User: What surface of the target does this minibinder cover? The target is a STAS domain-containing protein from Georgenia, possibly a single domain of it, and the binder has 88 residues.

Target: MMPTGQTARSRHEAGAVALLTTEGAVRLVLSGPIDQLCAADVDAAVGEAVASGLPVEVDTRHVTFMDTAGVAALQSLTAAFPLRATFVTPTDLVRFLLQVTHLDESVEIAPET

Starting binder: SFWEEKKEKIEELRERLEEAKEKAKEQGNKSLLNVVEDFERNLERIEKRVEARDEKEAEYIEKRISDLEKYVEEAEKMLEEEEEARNQ

Structure prediction before any mutation:
């Protein structure tokens, strides 16, 4: 899916989100700066993941930044499901960002080895 | 000018990140060291955009610098709190 709002901002490194189906789960793969430029795409992908009715895993290994708009887009998972989304193997950067924006209170984090 | 102001802010943040990196190393805080290094990489990407001086990117660049500065402040706060605890 191509972001519809990229034409005026095509010279930025743009954040992206993809939905993948794994065995028994939906995986949201986030990459780049997860900020206001891609927040609507993240929100749409979250909505699709919720609509699937499957457990949701969030893969953030390629995230380079996340602001409060990106965090707000992810919070809709906990509002729509009784179960929390799981962040799989988050980097130190992602752990820091989840903590300072308080999203860590709303999600599960799979531990790193 | 706007671009000159952003270049000055970028240099300020670079110096703050270098100091934060040294403090994280001294404290043995590998997690925060990794975070500061990621912020340095983010700053480098922003710097390239500022050097291009593309007026269409100005608002986005300003937002990115502002958000990065807020997170640098949070990292500095964590380092200062640990420093104070160790001096008790």
């Amino acid at each position: 899916m191509m972001p519809t709002g990229q034409t005026a901002r095509s010279r930025h490194e743009a954040g992206a989100v993809a939905l993948l189906t794994t065995e028994g789960a939906v995986r949201l793969v986030l990459s780049g700066p997860i900020d206001q430029l891609c927040a609507a795409d993240v929100d749409a992908a979250v909505g699709e993941a919720v609509a699937s009715g499957l457990p949701v895993e969030v893969d953030t290994r390629h995230v380079t930044f996340m602001d409060t708009a990106g965090v707000a887009a992810l919070q809709s998972l906990t509002a729509a499901f009784p179960l929390r989304a799981t962040f799989v193997t988050p980097t130190d950067l992602v752990r820091f960002l989840l903590q300072v924006t308080h999203l860590d209170e709303s999600v599960e984090i799979a531990p790193e080895t | 000018s706007f671009w000159e102001e952003k270049k000055e802010k970028i240099e300020e943040l670079r110096e703050r990140l270098e100091e934060a990196k040294e403090k994280a190393k001294e404290q043995g805080n590998k997690s925060l060291l990794n975070v500061v290094e990621d912020f340095e990489r983010n700053l480098e990407r922003i710097e390239k955009r500022v050097e291009a001086r593309d007026e269409k990117e100005a608002e986005y660049i300003e937002k990115r610098i502002s958000d990065l500065e807020k997170y640098v402040e949070e990292a500095e706060k964590m380092l200062e709190e640990e420093e104070e605890a160790r001096n008790q």

Model: It covers a hydrophobic patch formed by target Phe65, in a loop, and Leu93, Phe96, Leu97 and Val100, on a helix. Target Asp35, Asp67 and Asp92 lie around the patch, and the binder's second and third helices rest against it. All structures and outcomes here come from a model's predictions, with nothing measured in a lab.

User: Taking the start as the incumbent, what happens with binder Val35 to Leu, Tyr71 to Leu and Glu74 to Ala?

Model: This mutant is predicted to bind far worse. In the incumbent, Val35 meets target Asp92, Leu93 and Phe96, and Glu74 meets Phe96 and Val100. Binder Tyr71 lies against target Phe65, Leu97 and Val100 and hydrogen bonds to the Met66 backbone. The mutant cannot be placed reliably, so losing that ring is only a plausible cause.

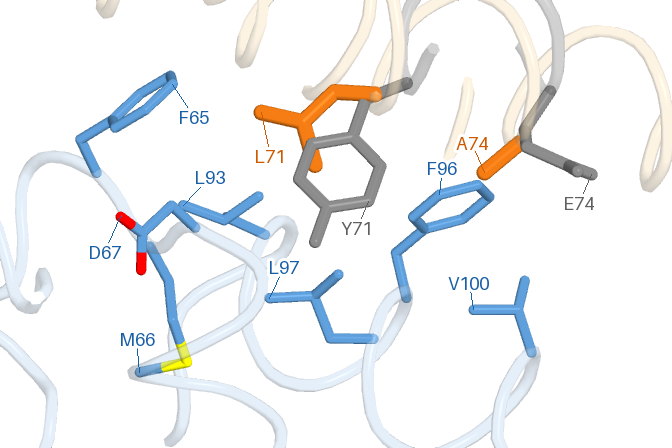
Tyr71 to Leu and Glu74 to Ala near target Phe65, Phe96 and Val100, with old side chains gray, new ones orange and target residues blue. The close-ups each come from a single predicted structure, whose polar contacts are dashed; some don't hold up in repeat predictions, and the text doesn't count them.

User: What about Ser31 to His, Asn34 to Tyr and Glu74 to Phe?

Model: It underperforms badly in silico, and its position on the target is uncertain. Binder Ser31 and Asn34, on the second helix, originally hydrogen bond to target Asp92, an arrangement that bulky rings may disrupt.

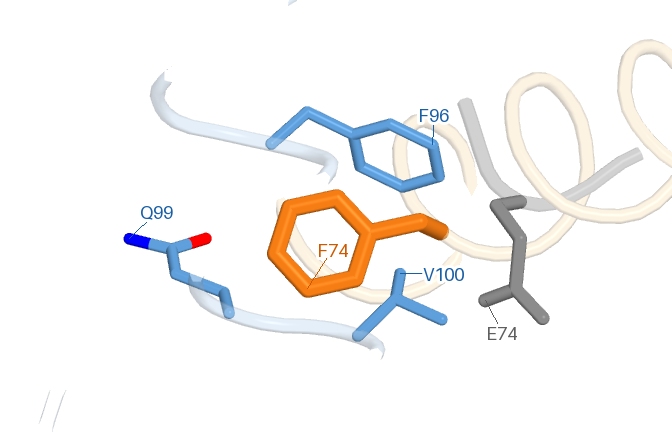
Glu74 to Phe beside target Phe96, Gln99 and Val100.

User: And Asn42 to Phe, Glu74 to Asp and Ala75 to Phe?

Model: These are predicted to be harmful together. Binder Phe42 still touches target Phe65 but cannot make asparagine's hydrogen bond to the Thr64 backbone. The shorter Asp74 loses target Val100 and only grazes Phe96. Binder Phe75 keeps contact with Phe96 while binder Leu32 loses it, perhaps through crowding.

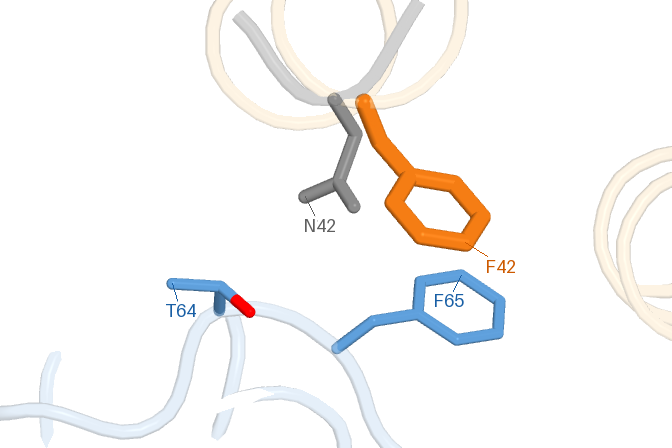
Asn42 to Phe beside target Thr64 and Phe65.

User: How do Lys63 to Tyr and Met78 to Glu fare?

Model: The pair is predicted to be neutral, so the incumbent stays. Tyr63 rests on target Gln36, which lysine only brushes, while Glu78 gives up most of methionine's contact with target Phe96. The gain and loss may cancel.

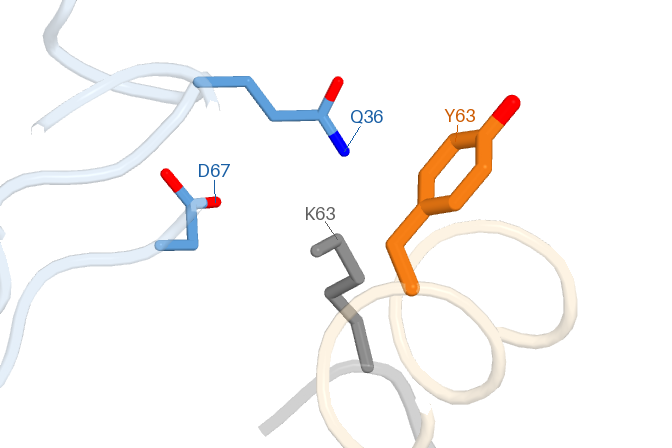
Lys63 to Tyr near target Gln36 and Asp67.

User: What of Val35 to Arg with Glu57 to Thr?

Model: That is predicted to be strongly deleterious, and no dependable complex emerges. Binder Glu57 hardly reaches target His12, so the likelier cause is position 35, where a long, charged arginine replaces a valine nestled against target Leu93 and Phe96.

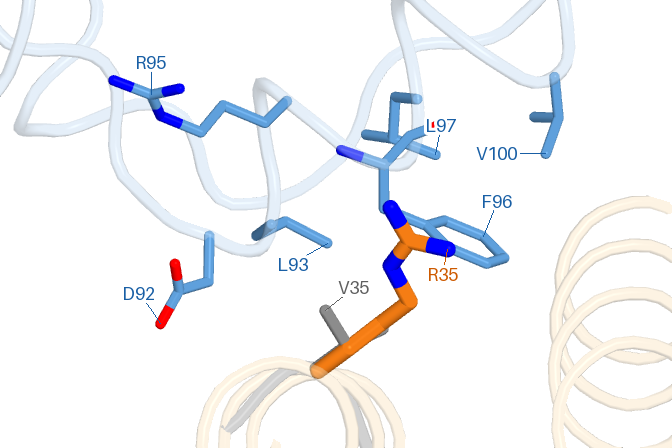
Val35 to Arg, overlaid on the incumbent's pose, near target Asp92, Leu93 and Phe96.

User: And Glu57 to Asp with Lys63 to Ser?

Model: This mutant outperforms the incumbent in silico and replaces it, carrying both mutations forward. Both shorten side chains on the third helix. Position 57 skims target His12 before and after, while position 63 keeps a faint contact with target Gln36 and drops another with target Asp67. These contacts do not explain the gain.

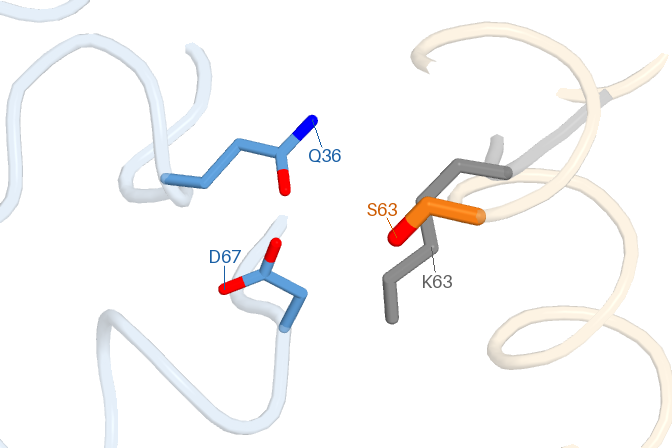
Lys63 to Ser near target Gln36 and Asp67.

User: What do Phe39 to Val, Arg49 to Glu and Tyr71 to Val do?

Model: The mutant is predicted to bind much worse and has no trustworthy placement. In the incumbent, Phe39 covers target Leu93 and Phe96, Tyr71 spans target Phe65, Leu97 and Val100, and Arg49 hydrogen bonds to target His12. Valines probably leave the patch underfilled, though the charge reversal could contribute.

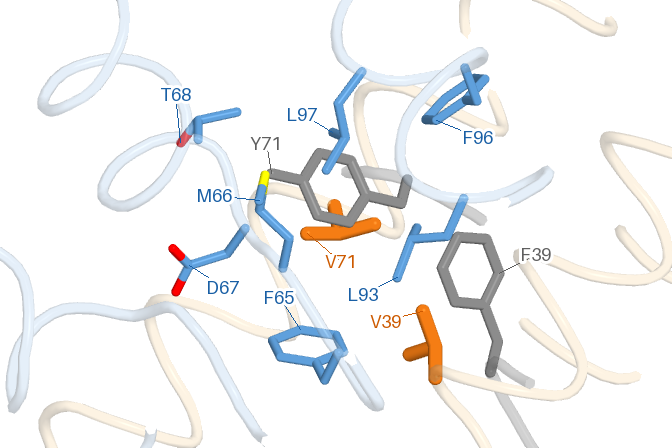
Tyr71 to Val and Phe39 to Val against target Phe65, Leu93, Phe96 and Leu97.

User: How about Ser31 to Asn, Tyr60 to Arg and Leu68 to Pro?

Model: They are predicted to be very harmful, leaving the binding geometry unresolved. Beforehand, Ser31 hydrogen bonds to target Asp92, Tyr60 hydrogen bonds to target Asp35 and touches Leu37, and Leu68 meets target Phe65. Proline lacks the backbone hydrogen that a helix relies on, so it may also distort the binder's third helix.

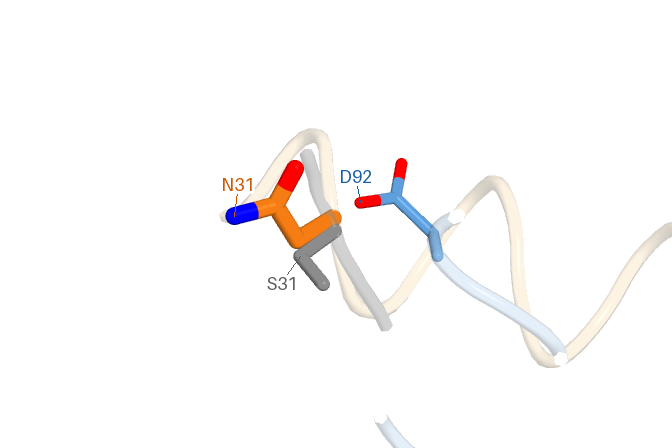
Ser31 to Asn, overlaid on the incumbent's pose, beside target Asp92.

User: And Ser31 to Ala, Phe39 to Leu and Tyr71 to Trp?

Model: This set is predicted to be beneficial, and the mutant becomes the incumbent. Trp71 keeps tyrosine's contacts, including the hydrogen bond to the target Met66 backbone, and also reaches target Asp67, Thr68 and Thr101. Ala31 gives up the hydrogen bond to target Asp92, and Leu39 leaves target Phe96, only brushing Phe65 and Leu93. Tryptophan's broader ring, which can still donate a hydrogen bond, plausibly outweighs those losses, but its effect is not isolated.

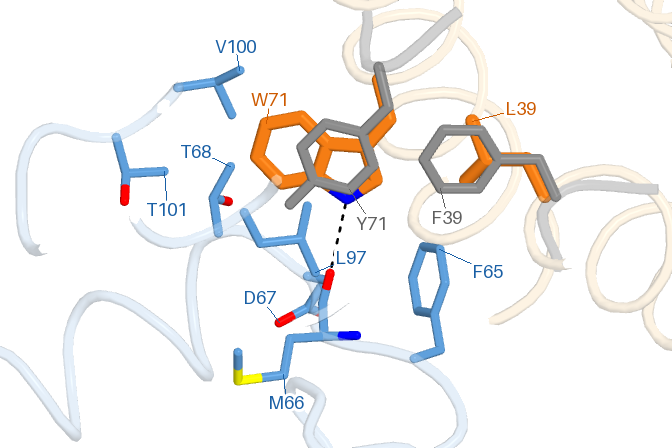
Tyr71 to Trp and Phe39 to Leu with target Phe65, Met66, Thr68 and Thr101.

User: What follows from Leu39 to Ala, Arg49 to Met and Lys56 to Arg?

Model: The mutant underperforms by a wide margin in silico. Ala39 has no lasting contact with the target. Met49 touches target His12, but arginine's hydrogen bond, which in this incumbent goes to target Ser10, is gone. Arg56 brings a positive charge up to target Arg11, where repulsion is likely. Binder Trp71 also loses target Thr68, and new contacts, such as a hydrogen bond from binder Asp57 to His12, apparently cannot compensate.

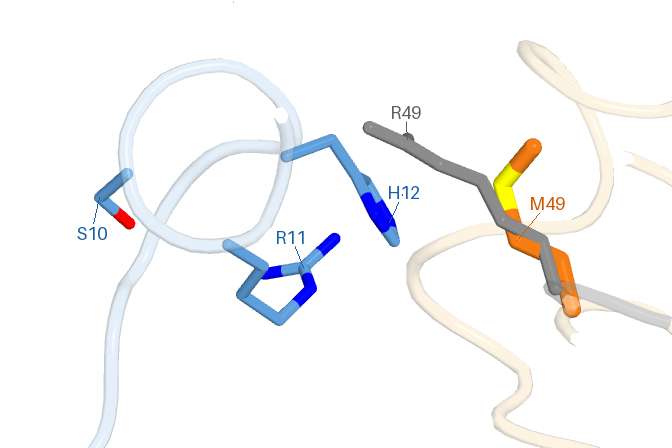
Arg49 to Met near target Ser10, Arg11 and His12.

User: What about Ala31 to Arg, Asp67 to Lys and Trp71 to Val?

Model: It is predicted to bind far worse, with no reliable docked structure. Binder Asp67 sits near the target's own Asp67, so lysine might seem attractive, but the binder's aspartate also hydrogen bonds to the side chain and backbone of target Thr68. Removing it and the tryptophan ring probably costs more than any charge relief returns.

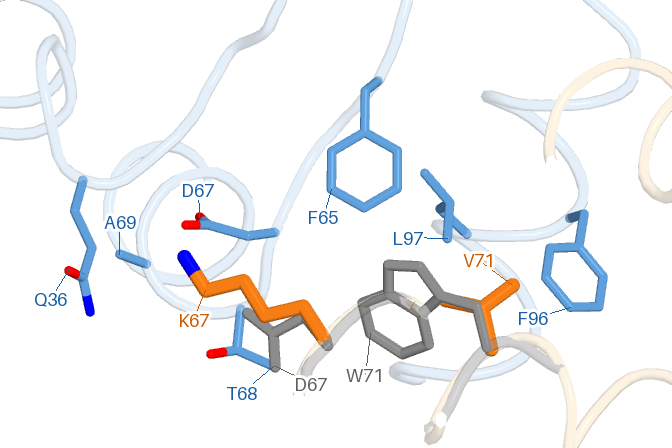
Trp71 to Val and Asp67 to Lys, overlaid on the incumbent's pose, near target Phe65, Asp67 and Thr68.

User: And Ala31 to Met, Asn42 to Tyr and Lys70 to Arg?

Model: These are predicted to be severely deleterious, and the new contacts cannot be read with confidence. Ala31 and Lys70 only graze target Asp92 and Thr68, respectively. Asn42 hydrogen bonds to the target Thr64 backbone beside Phe65, where tyrosine may be too large.

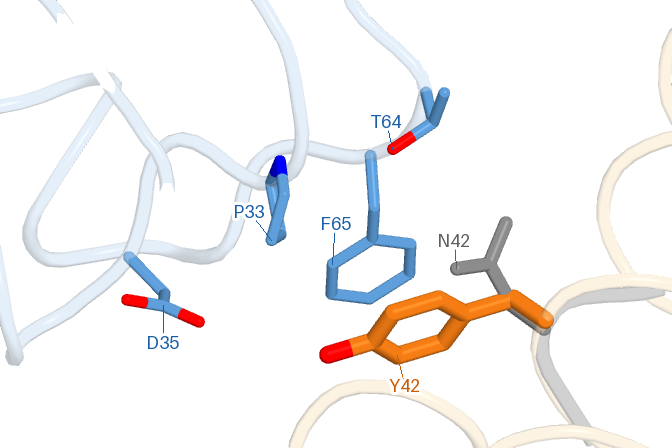
Asn42 to Tyr, overlaid on the incumbent's pose, near target Thr64 and Phe65.

User: How do Lys56 to Glu, Arg64 to Gln and Met78 to Leu fare?

Model: The mutant is predicted to bind better and takes over as incumbent. Binder position 64 trades a salt bridge with target Asp35 and contact with Phe65 for a hydrogen bond to target Asp67. Leu78 keeps target Phe96 but not Gln99, and position 56 has no stable contact either way.

The binder also shifts. Its Arg45 now pairs with target Asp35 and touches Pro33, and its Leu39 settles on target Phe65. Meanwhile binder Leu68 leaves Phe65, and Asn42 loses its bond to target Thr64. The benefit may come from this rearrangement as a whole.

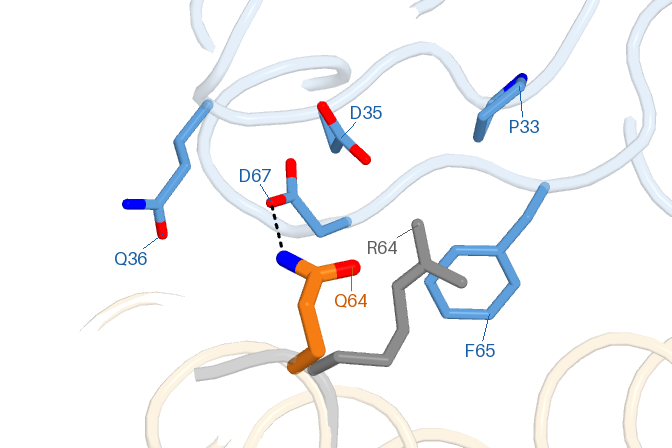
Arg64 to Gln among target Asp35, Phe65 and Asp67.

User: What happens with Ala31 to Phe, Tyr60 to Arg and Trp71 to Phe?

Model: In silico, this mutant greatly underperforms. Phe71 stays on the hydrophobic patch but has no donor for the target Met66 backbone, and it loses Thr68 and Thr101. Arg60 lacks tyrosine's hydrogen bond to target Asp35. Phe31 extends beyond target Asp92 to Arg95 and Phe96, yet binder Val35 and Leu39 lose target Leu93 and Phe65, respectively, suggesting a poorer fit overall.

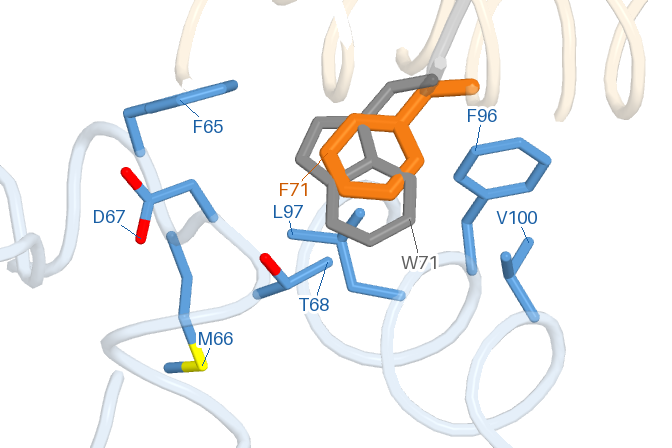
Trp71 to Phe near target Phe65, Met66, Leu97 and Val100.

User: And Val35 to Ile, Arg45 to Lys and Tyr60 to Arg?

Model: The combination is predicted to be highly harmful. Ile35 keeps valine's partners, but Lys45 loses target Pro33 and the salt bridge to Asp35, and Arg60 retains only target Leu37. Neither new positive residue engages target Asp35, which suggests that geometry matters there as well as charge.

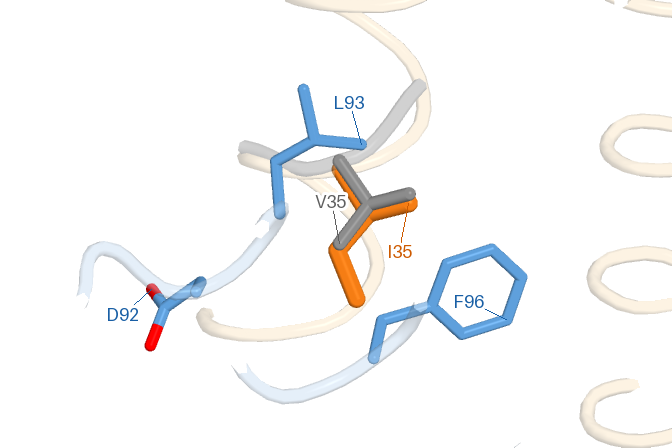
Val35 to Ile against target Asp92, Leu93 and Phe96.

User: What about Asn34 to Tyr, Tyr60 to Lys and Ser63 to Leu?

Model: This mutant is predicted to bind much worse. Binder positions 34, 60 and 63 lose their hydrogen bonds to target Asp92, Asp35 and Gln36, respectively. Tyr34 still touches Asp92, and Lys60 still touches target Leu37. Binder Gln64 switches from target Asp67 to Asp35, and Asn42 regains the target Thr64 backbone, but this seemingly does not replace the lost polar contacts.

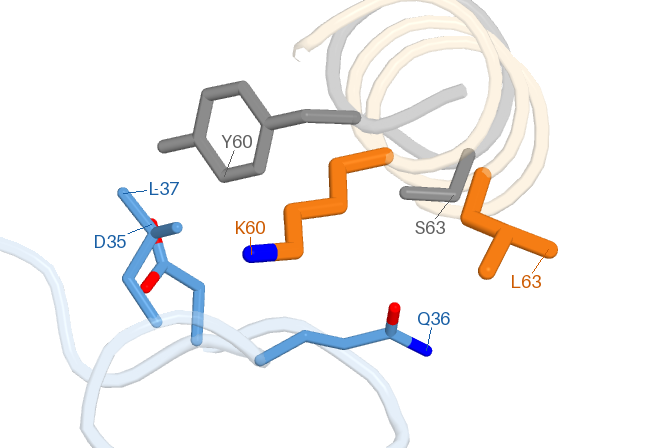
Tyr60 to Lys and Ser63 to Leu beside target Asp35, Gln36 and Leu37.

User: Which design comes out best overall?

Model: The incumbent carrying Ser31 to Ala, Phe39 to Leu, Lys56 to Glu, Glu57 to Asp, Lys63 to Ser, Arg64 to Gln, Tyr71 to Trp and Met78 to Leu. It is predicted to bind far better than the start, with a confidently modelled interface.

Final binder: SFWEEKKEKIEELRERLEEAKEKAKEQGNKALLNVVEDLERNLERIEKRVEARDEEDAEYIESQISDLEKWVEEAEKLLEEEEEARNQ

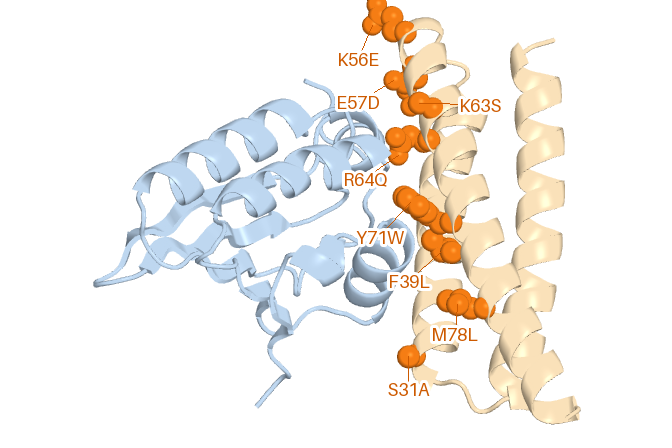
The whole final complex, with the target pale blue, the binder pale orange and side chains that differ from the start as orange spheres.

User: So what does this target want from a binder?

Model: The predictions favor a well-covered hydrophobic patch ringed by hydrogen bonds, though the mutations come in groups, so each position's preference is an inference. At binder position 71, they favor a large aromatic that can donate a hydrogen bond to the target Met66 backbone, with tryptophan in the best design. Aliphatic side chains at binder positions 32, 35, 39, 75 and 78 cover target Phe65, Leu93 and Phe96.

Around the rim, they favor binder Tyr60 and Arg45 at target Asp35, Asn34 at target Asp92, Ser63 at target Gln36 and Gln64 at target Asp67, with the binder's own Asp67 bonding to target Thr68. Binder position 31 seems best kept small.

The changes to avoid, judging from mutants that underperform in silico, are leucine, valine or phenylalanine at binder position 71, a positive charge at 35 or 60, aromatic rings at 34 or 42, anything smaller than leucine at 39, and proline within the third helix.